Designing a nanobody against a Pseudomonas phage tail protein

This site on a Pseudomonas phage tail protein posed a mixed chemical problem. Its largely helical surface set methionines, leucine and aromatic rings beside several glutamates, so a binder had to cover greasy side chains without stranding charged groups away from water or a polar partner.

Target sequence: MDVKALRVAAITLREKLEIYKRCDPDASILFLQLEGLLSRAEQGQITEMVEPRDIPGYKLFTETRLQSYKDLEAAYTDFYMELIEGRETEAYKMLAAKMAKG

Starting nanobody sequence: QVQLQESGGGLVQPGGSLRLSCAASGFELEYYAMYWVRQAPEKGLEWVSVIIPPIGITYYADSVKGRFTVSRDNAKNTLYLQMNSLKPEDAAQYYCAKEERISGGRYKLVRGQGTQVTVSS

The predicted pose of the binder on its target:
């Protein structure tokens, strides 16, 4: 687990959630689902991979307007990929390469 | 146990279309990065596309971008590759694949038996 990178991703996602929860109640629900996991990540308490099915929030993105907020979507995806230790996968490398070419 | 089964390959003329399917079992594909890769006789293994969890952001190799579309049906636990405007250079054995985490932050590639795509006039 890259605890430092995970902490940065958690801080970024929290910042986006704090903005969106002021105007979208589904963002408040997502924040409540994630708050414990965000806090543990920010405190360096997550040192092993989290199983994908144990990461909340995915269905809320697909069932609501949250997926239309592209910066929130990107922050959630980055946090998810750090939690599953996805940095070393080809999927992450492809995502990172696309962002660098932008 | 993780299993992947590709289907939908065949013979098609240049400019034609095929839709490949990949039936997954032993895991829920929506939670993992899922890949299409291909192997032509003299080229080795080539990455084609990926769908990134959990939301489903997609990426494509430059050689297929704009012609191929990866998608998934999570209710059927199935990955798809829609291939349009096929060219002779697309002829290959096509595999769907999943990276599976092993110890030490390392990954191995799990794939099916593949399905053959042949493009000829």
């Amino acid at each position: 687990m890259d605890v430092k990178a995970l902490r940065v991703a958690a801080i970024t996602l929290r910042e986006k959630l704090e903005i969106y929860k002021r105007c979208d109640p589904d963002a408040s629900i997502l924040f409540l689902q994630l708050e414990g996991l965000l806090s543990r990540a920010e405190q360096g308490q997550i040192t092993e991979m989290v199983e994908p099915r144990d990461i909340p929030g995915y269905k809320l993105f697909t069932e609501t307007r949250l997926q239309s907020y592209k910066d929130l979507e990107a922050a959630y995806t980055d946090f998810y990929m750090e939690l599953i230790e996805g940095r070393e996968t080809e999927a992450y490398k492809m995502l990172a390469a696309k962002m660098a070419k932008g | 146990q993780v299993q992947l089964q590709e289907s939908g390959g065949g013979l098609v003329q240049p400019g034609g279309s095929l839709r490949l399917s990949c039936a997954a079992s032993g895991f829920e594909l929506e939670y993992y990065a899922m890949y299409w890769v291909r192997q032509a006789p003299e080229k080795g293994l080539e990455w084609v596309s990926v769908i990134i969890p959990p939301i489903g952001i997609t990426y494509y190799a430059d050689s297929v971008k704009g012609r191929f579309t990866v998608s998934r049906d999570n209710a059927k636990n199935t990955l798809y590759l829609q291939m349009n405007s096929l060219k002779p250079e697309d002829a290959a054995q096509y595999y769907c694949a999943k990276e599976e985490r092993i110890s030490g932050g390392r990954y191995k590639l799990v794939r099916g038996q593949g399905t053959q795509v042949t493009v000829s006039s």

At the start, the binder's first recognition loop, CDR1, lay against target Pro52 and Tyr58. CDR2 covered target Phe61, Tyr76, Tyr80 and Met81, while CDR3 met target Met49 and the stretch from Ile84 to Glu90. Each candidate was built from, and compared with, the working design, meaning the best so far. Structures and outcomes alike were computed, with a model's judgment of the interface standing in for experiment.

1. Changing isoleucine 52 to phenylalanine left predicted binding about the same. In CDR2, Ile52 had rested against target Met81, and the larger ring also reached target Tyr92 and Leu95. Binder Glu30, however, lost its packing against target Tyr58, which may have offset the gain. The starting sequence remained the working design.

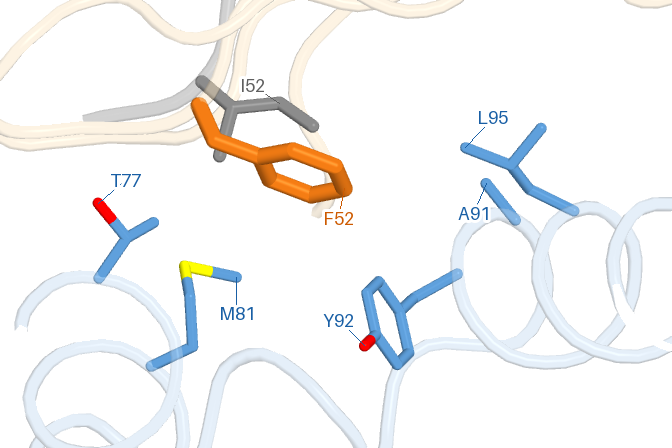
Isoleucine 52 (gray) to phenylalanine (orange), with target Met81, Tyr92 and Leu95 in blue. Only one of the repeated predictions is pictured each time, with dashes for its possible hydrogen bonds; some don't hold up in repeat predictions, and the text doesn't count them.

2. Glycine 105 to alanine with tyrosine 107 to arginine, both in CDR3, had a neutral predicted effect. Tyr107 had hydrogen-bonded to the backbone of target Ile84 and Glu85 and leaned on Glu88 and Thr89. Arginine traded these for a salt bridge to target Glu85, apparently an even exchange, while Ala105 made no lasting contact. Neither was kept.

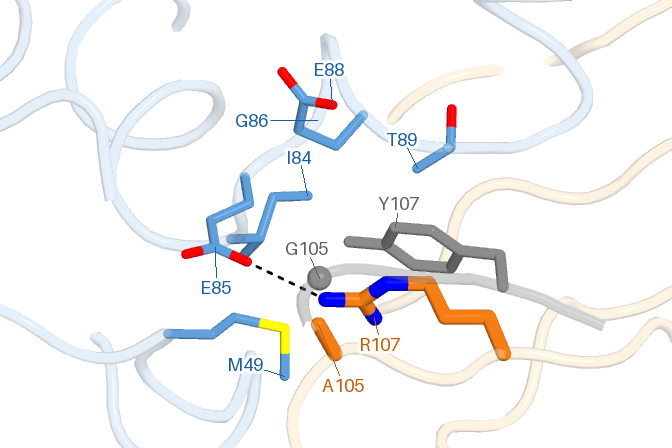
Tyrosine 107 to arginine and glycine 105 to alanine, with target Ile84, Glu85 and Glu88.

3. Tyrosine 107 to asparagine was expected neither to help nor to hurt. The short amide only grazed target Glu88, Thr89 and Glu90, giving up the tyrosine's hydrogen bonds. That suggested these bonds contributed little net benefit at this stage. The working design stayed unchanged.

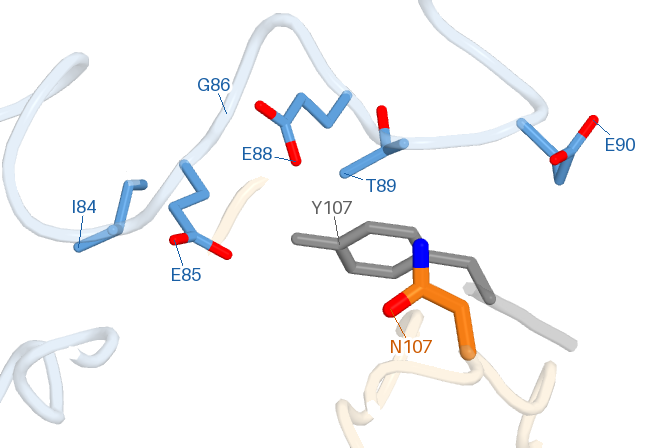
Tyrosine 107 to asparagine, beside target Glu88, Thr89 and Glu90.

4. Glutamate 28 to tryptophan with glycine 105 to asparagine made binding less likely, by the model. Glu28, in CDR1, had only brushed target Arg53, as Gly105 had target Glu88. The candidate could not be placed reliably on the target, so contacts could not explain the result, and it was dropped.

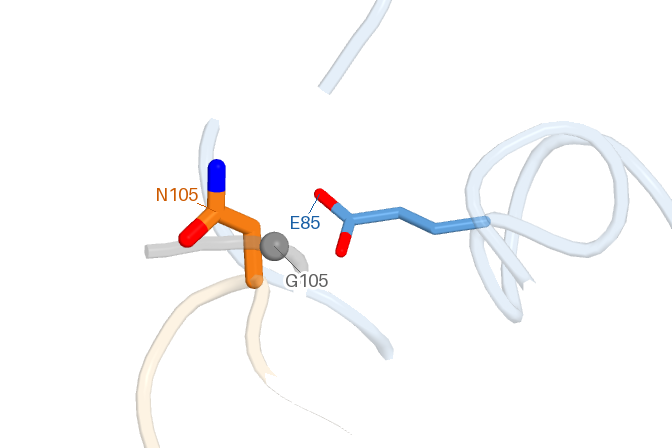
Glycine 105 to asparagine, with target Glu85.

5. For alanine 33 to leucine, the predicted effect was positive. This CDR1 alanine had made no consistent contact, whereas leucine reached target Met81 and Gly86. Its longer hydrocarbon chain probably filled space beside the nonpolar methionine, outweighing the lost hydrogen bond between binder Tyr107 and the target Glu85 backbone. Leu33 entered the working design.

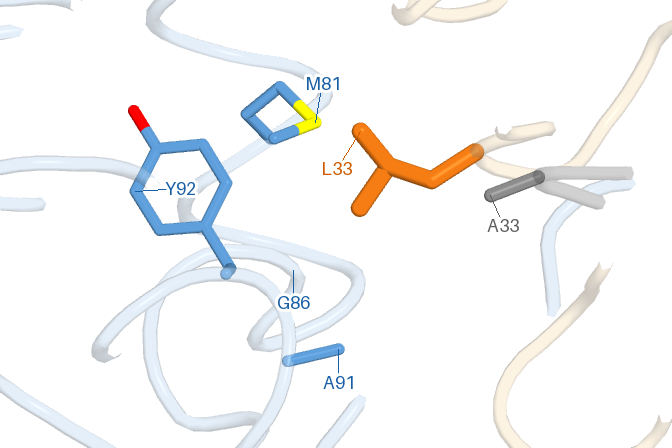
Alanine 33 to leucine, near target Met81, Gly86 and Ala91.

6. Proline 53 to alanine with tyrosine 107 to valine was expected to hurt. Pro53, in CDR2, had sat against target Tyr80 and Met81, and binder Tyr107 against target Thr89. No dependable complex emerged, and both substitutions were discarded. Earlier tolerance at position 107 cast suspicion on losing the loop-stiffening proline, though that change was not tested alone.

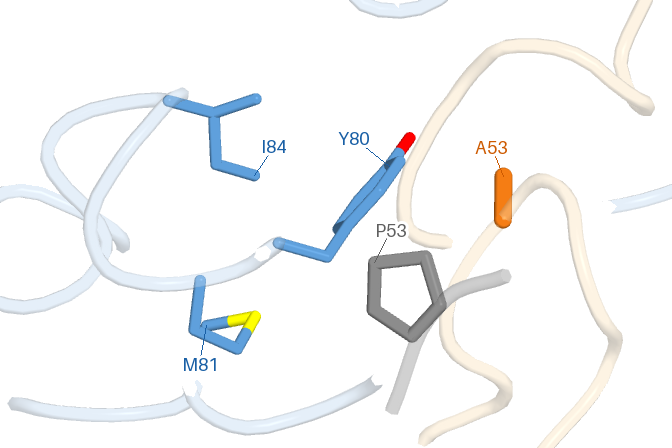
Proline 53 to alanine, with target Tyr80, Met81 and Ile84.

7. With isoleucine 55 to leucine and leucine 109 to serine, the model judged binding much more likely. Ile55, in CDR2, had touched target Phe61 and Glu73. Leucine kept those, added target Tyr58 and Tyr76, and hydrogen-bonded through its backbone to Gln67. Branching farther from the backbone may have suited this aromatic patch. Binder Trp47 also gained contact with target Met94, and binder Tyr107 a hydrogen bond to the target Ile84 backbone. Position 109, in CDR3, had no regular partner before or after, but an indirect contribution remained possible. Both substitutions were carried forward.

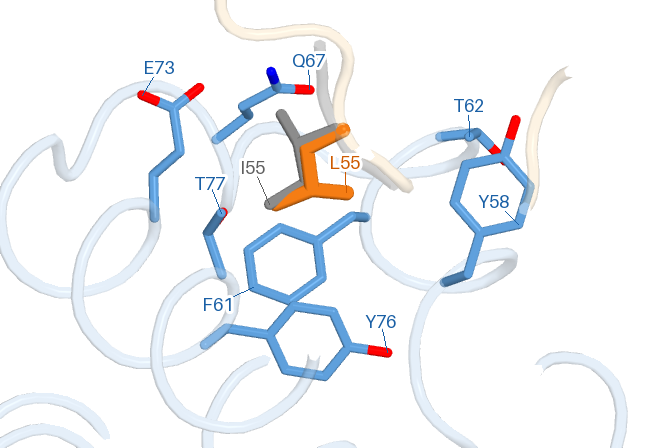
Isoleucine 55 to leucine, among target Tyr58, Phe61, Gln67 and Tyr76.

8. Leucine 33 to isoleucine with tyrosine 107 to glutamine had a negative predicted effect. Leu33 had by now settled against target Ala91, while isoleucine met Met81, Gly86 and Thr89 instead. Gln107 retained target Thr89 but lost Glu88 and the bond to the Ile84 backbone. Either substitution could have been responsible, and neither was kept.

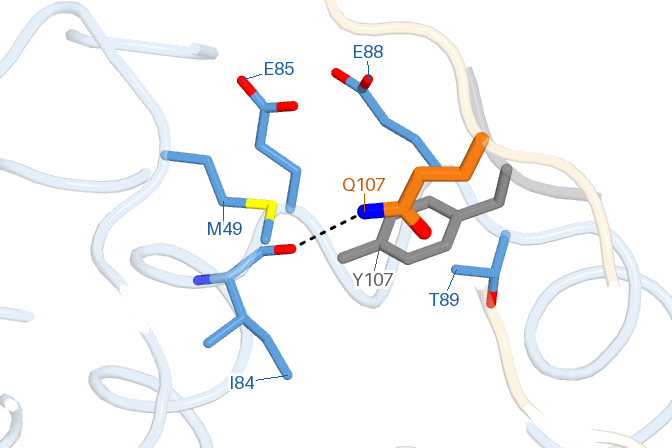
Tyrosine 107 to glutamine, with target Ile84, Glu88 and Thr89.

9. Leucine 29 to isoleucine with glutamate 99 to aspartate was expected to help. In the working design, CDR3's Glu99 had contacted only target Thr89. Aspartate also lay against target Glu90 and hydrogen-bonded to the backbone of Glu90 and Ala91. The shorter side chain plausibly placed its carboxylate better for backbone amides near the start of a helix. Position 29, in CDR1, showed no stable contact either way, and its share was not isolated. Both joined the working design.

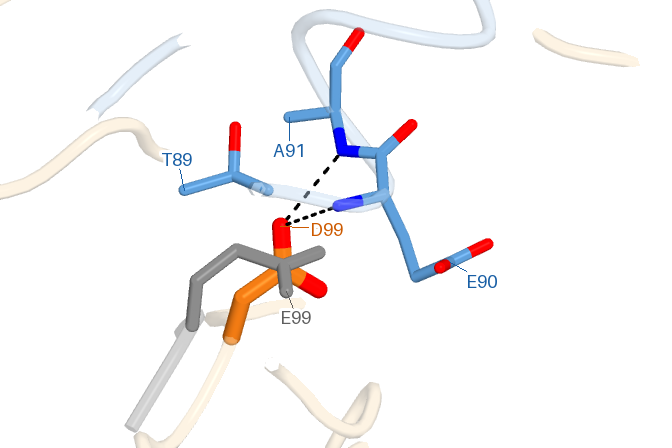
Glutamate 99 to aspartate, beside target Thr89, Glu90 and Ala91.

10. For isoleucine 52 to threonine with glycine 105 to histidine, the predicted effect was strongly negative. Smaller, polar Thr52 lost target Met81 and merely skimmed Thr77. His105 gained a hydrogen bond to target Glu88, but binder Tyr31 and Tyr107 lost theirs to target Tyr80 and Ile84. Uncovering the methionine was a plausible cost, since the tolerated phenylalanine had kept it covered. The pair was rejected.

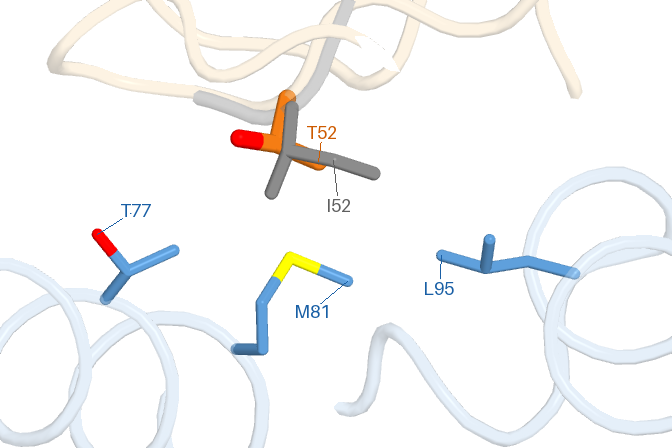
Isoleucine 52 to threonine, with target Thr77, Met81 and Leu95.

11. Isoleucine 57 to leucine with aspartate 99 to leucine left the candidate far less likely to bind, by the model. In CDR2, Leu57 preserved the contacts with target Glu73 and Thr77. Leu99 still touched target Thr89, but its hydrocarbon side chain could not hydrogen-bond to the Glu90 and Ala91 backbone, probably the greater problem. The working design stood.

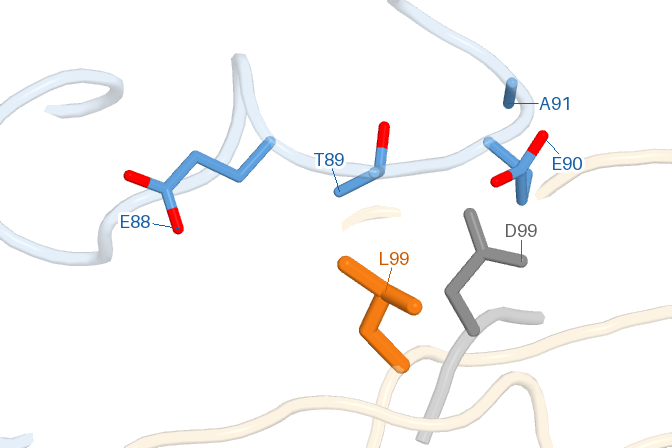
Aspartate 99 to leucine, near target Thr89, Glu90 and Ala91.

12. Proline 53 to leucine with aspartate 99 to threonine was expected to hurt badly. The proline had rested on target Tyr80, and the aspartate had bonded to the backbone of target Glu90 and Ala91. With no trustworthy arrangement predicted, the damage could not be traced to particular contacts. Both were set aside.

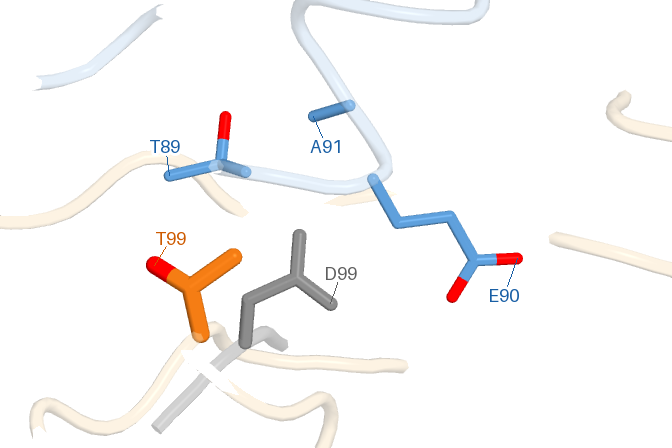
Aspartate 99 to threonine, with target Thr89, Glu90 and Ala91.

13. Isoleucine 52 to phenylalanine with arginine 101 to tyrosine lowered the modelled likelihood of binding. Phe52 again extended from target Met81 to Tyr92 and Leu95. In CDR3, Tyr101 stayed against target Met49 but replaced arginine's salt bridge to Glu85 with a hydrogen bond. Because phenylalanine alone had been neutral, albeit in an earlier background, the missing charge seemed the likelier cause. Neither was adopted.

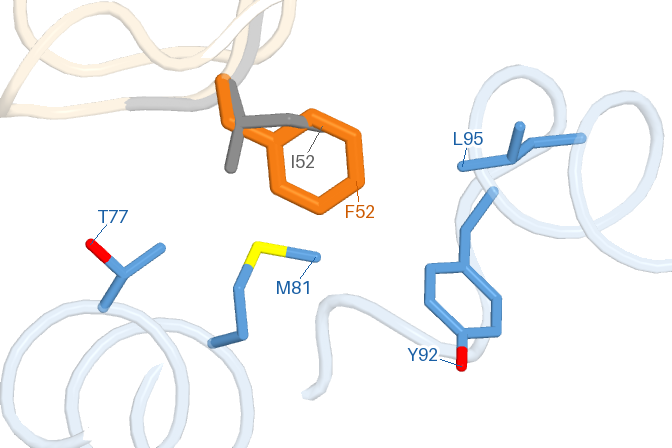
Isoleucine 52 to phenylalanine, beside target Met81, Tyr92 and Leu95.

14. Aspartate 99 to phenylalanine with glycine 105 to lysine had a large negative predicted effect. The ring lay against target Thr89 and Ala91 without aspartate's hydrogen bonds, and Lys105, like glycine, scarcely reached target Glu88. As in candidate 11, nonpolar contact seemed a poor replacement for polar bonding at position 99. The candidate was discarded.

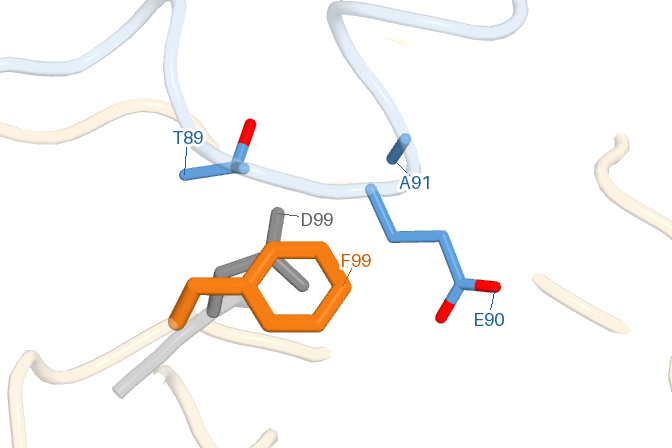
Aspartate 99 to phenylalanine, with target Thr89, Glu90 and Ala91.

15. Tyrosine 35 to glycine made binding much less likely, by the model. This CDR1 ring had pressed against target Ala91, and glycine offered nothing in its place. Binder Trp47 shifted from target Leu95 and Lys98 to Ala91, while binder Asp99 came close to the like charge of target Glu90. The tyrosine therefore appeared to support its neighbours' positions too, and it was retained.

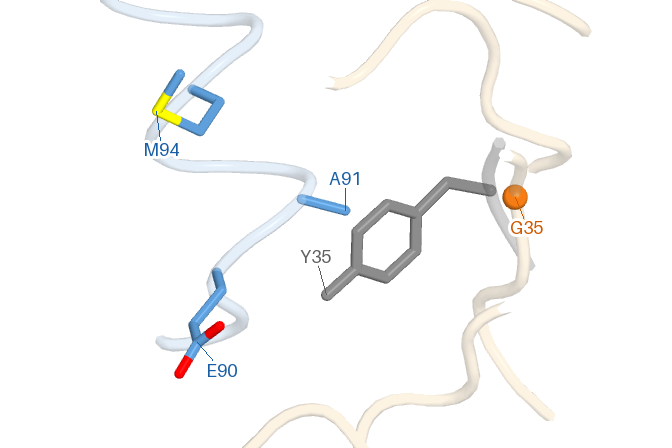
Tyrosine 35 to glycine, near target Glu90, Ala91 and Met94.

16. For proline 53 to threonine with tyrosine 59 to phenylalanine, the predicted effect was sharply negative. Thr53 kept only a glancing contact with target Tyr80, and Phe59 lost the tyrosine's hold on target Leu95 and Met99. Binder Ile52, Pro54 and Leu55 also shed contacts, suggesting a wider disturbance of CDR2 from either substitution. Neither went forward.

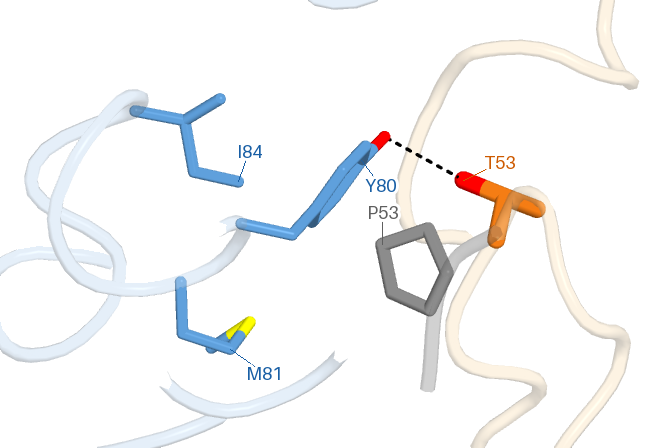
Proline 53 to threonine, beside target Tyr80, Met81 and Ile84.

17. Leucine 33 to serine with arginine 101 to tyrosine was expected to hurt greatly. Small, polar Ser33 hardly reached target Met81 and Ala91, which leucine had covered, and Tyr101 again exchanged the salt bridge to target Glu85 for a hydrogen bond. Both losses probably mattered, and the working design was unchanged.

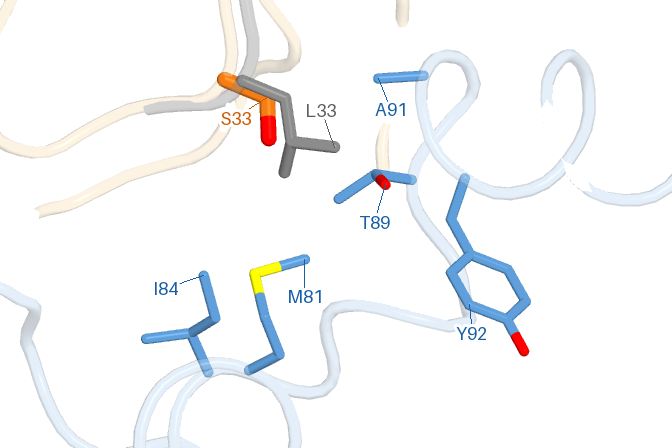
Leucine 33 to serine, with target Met81 and Ala91.

The best design overall was candidate 9, predicted to be far more likely to bind than the start. It carried leucine 29 to isoleucine, alanine 33 to leucine, isoleucine 55 to leucine, glutamate 99 to aspartate and leucine 109 to serine.

Final sequence: QVQLQESGGGLVQPGGSLRLSCAASGFEIEYYLMYWVRQAPEKGLEWVSVIIPPLGITYYADSVKGRFTVSRDNAKNTLYLQMNSLKPEDAAQYYCAKDERISGGRYKSVRGQGTQVTVSS

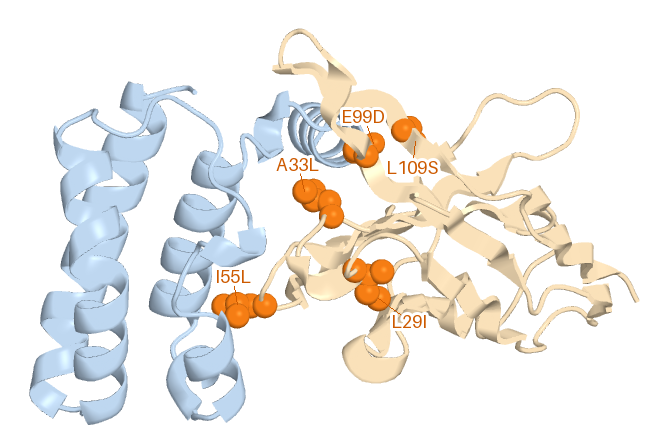
The final complex, with the target pale blue, the binder pale orange and side chains that differ from the start as orange spheres.

The predictions favored well-fitted nonpolar side chains over the target's helices: binder Leu33 and a large hydrophobic residue at 52 against target Met81, binder Pro53 against target Tyr80, and binder Leu55 among target Tyr58, Phe61 and Tyr76. They also favored keeping binder Tyr35 against target Ala91. On the polar side, they preferred a short carboxylate at binder position 99 for the backbone of target Glu90 and Ala91, and a positive arginine at 101 for target Glu85. Binder position 107 tolerated some polar replacements, without gain.

The model disfavored removing the binder's Tyr35 ring, along with candidates that put small polar residues at 33 or 52, replaced Pro53, made 99 hydrophobic or removed the charge at 101. Apart from the value of Leu33 and Tyr35, these preferences rested mainly on paired substitutions and so remained inferences.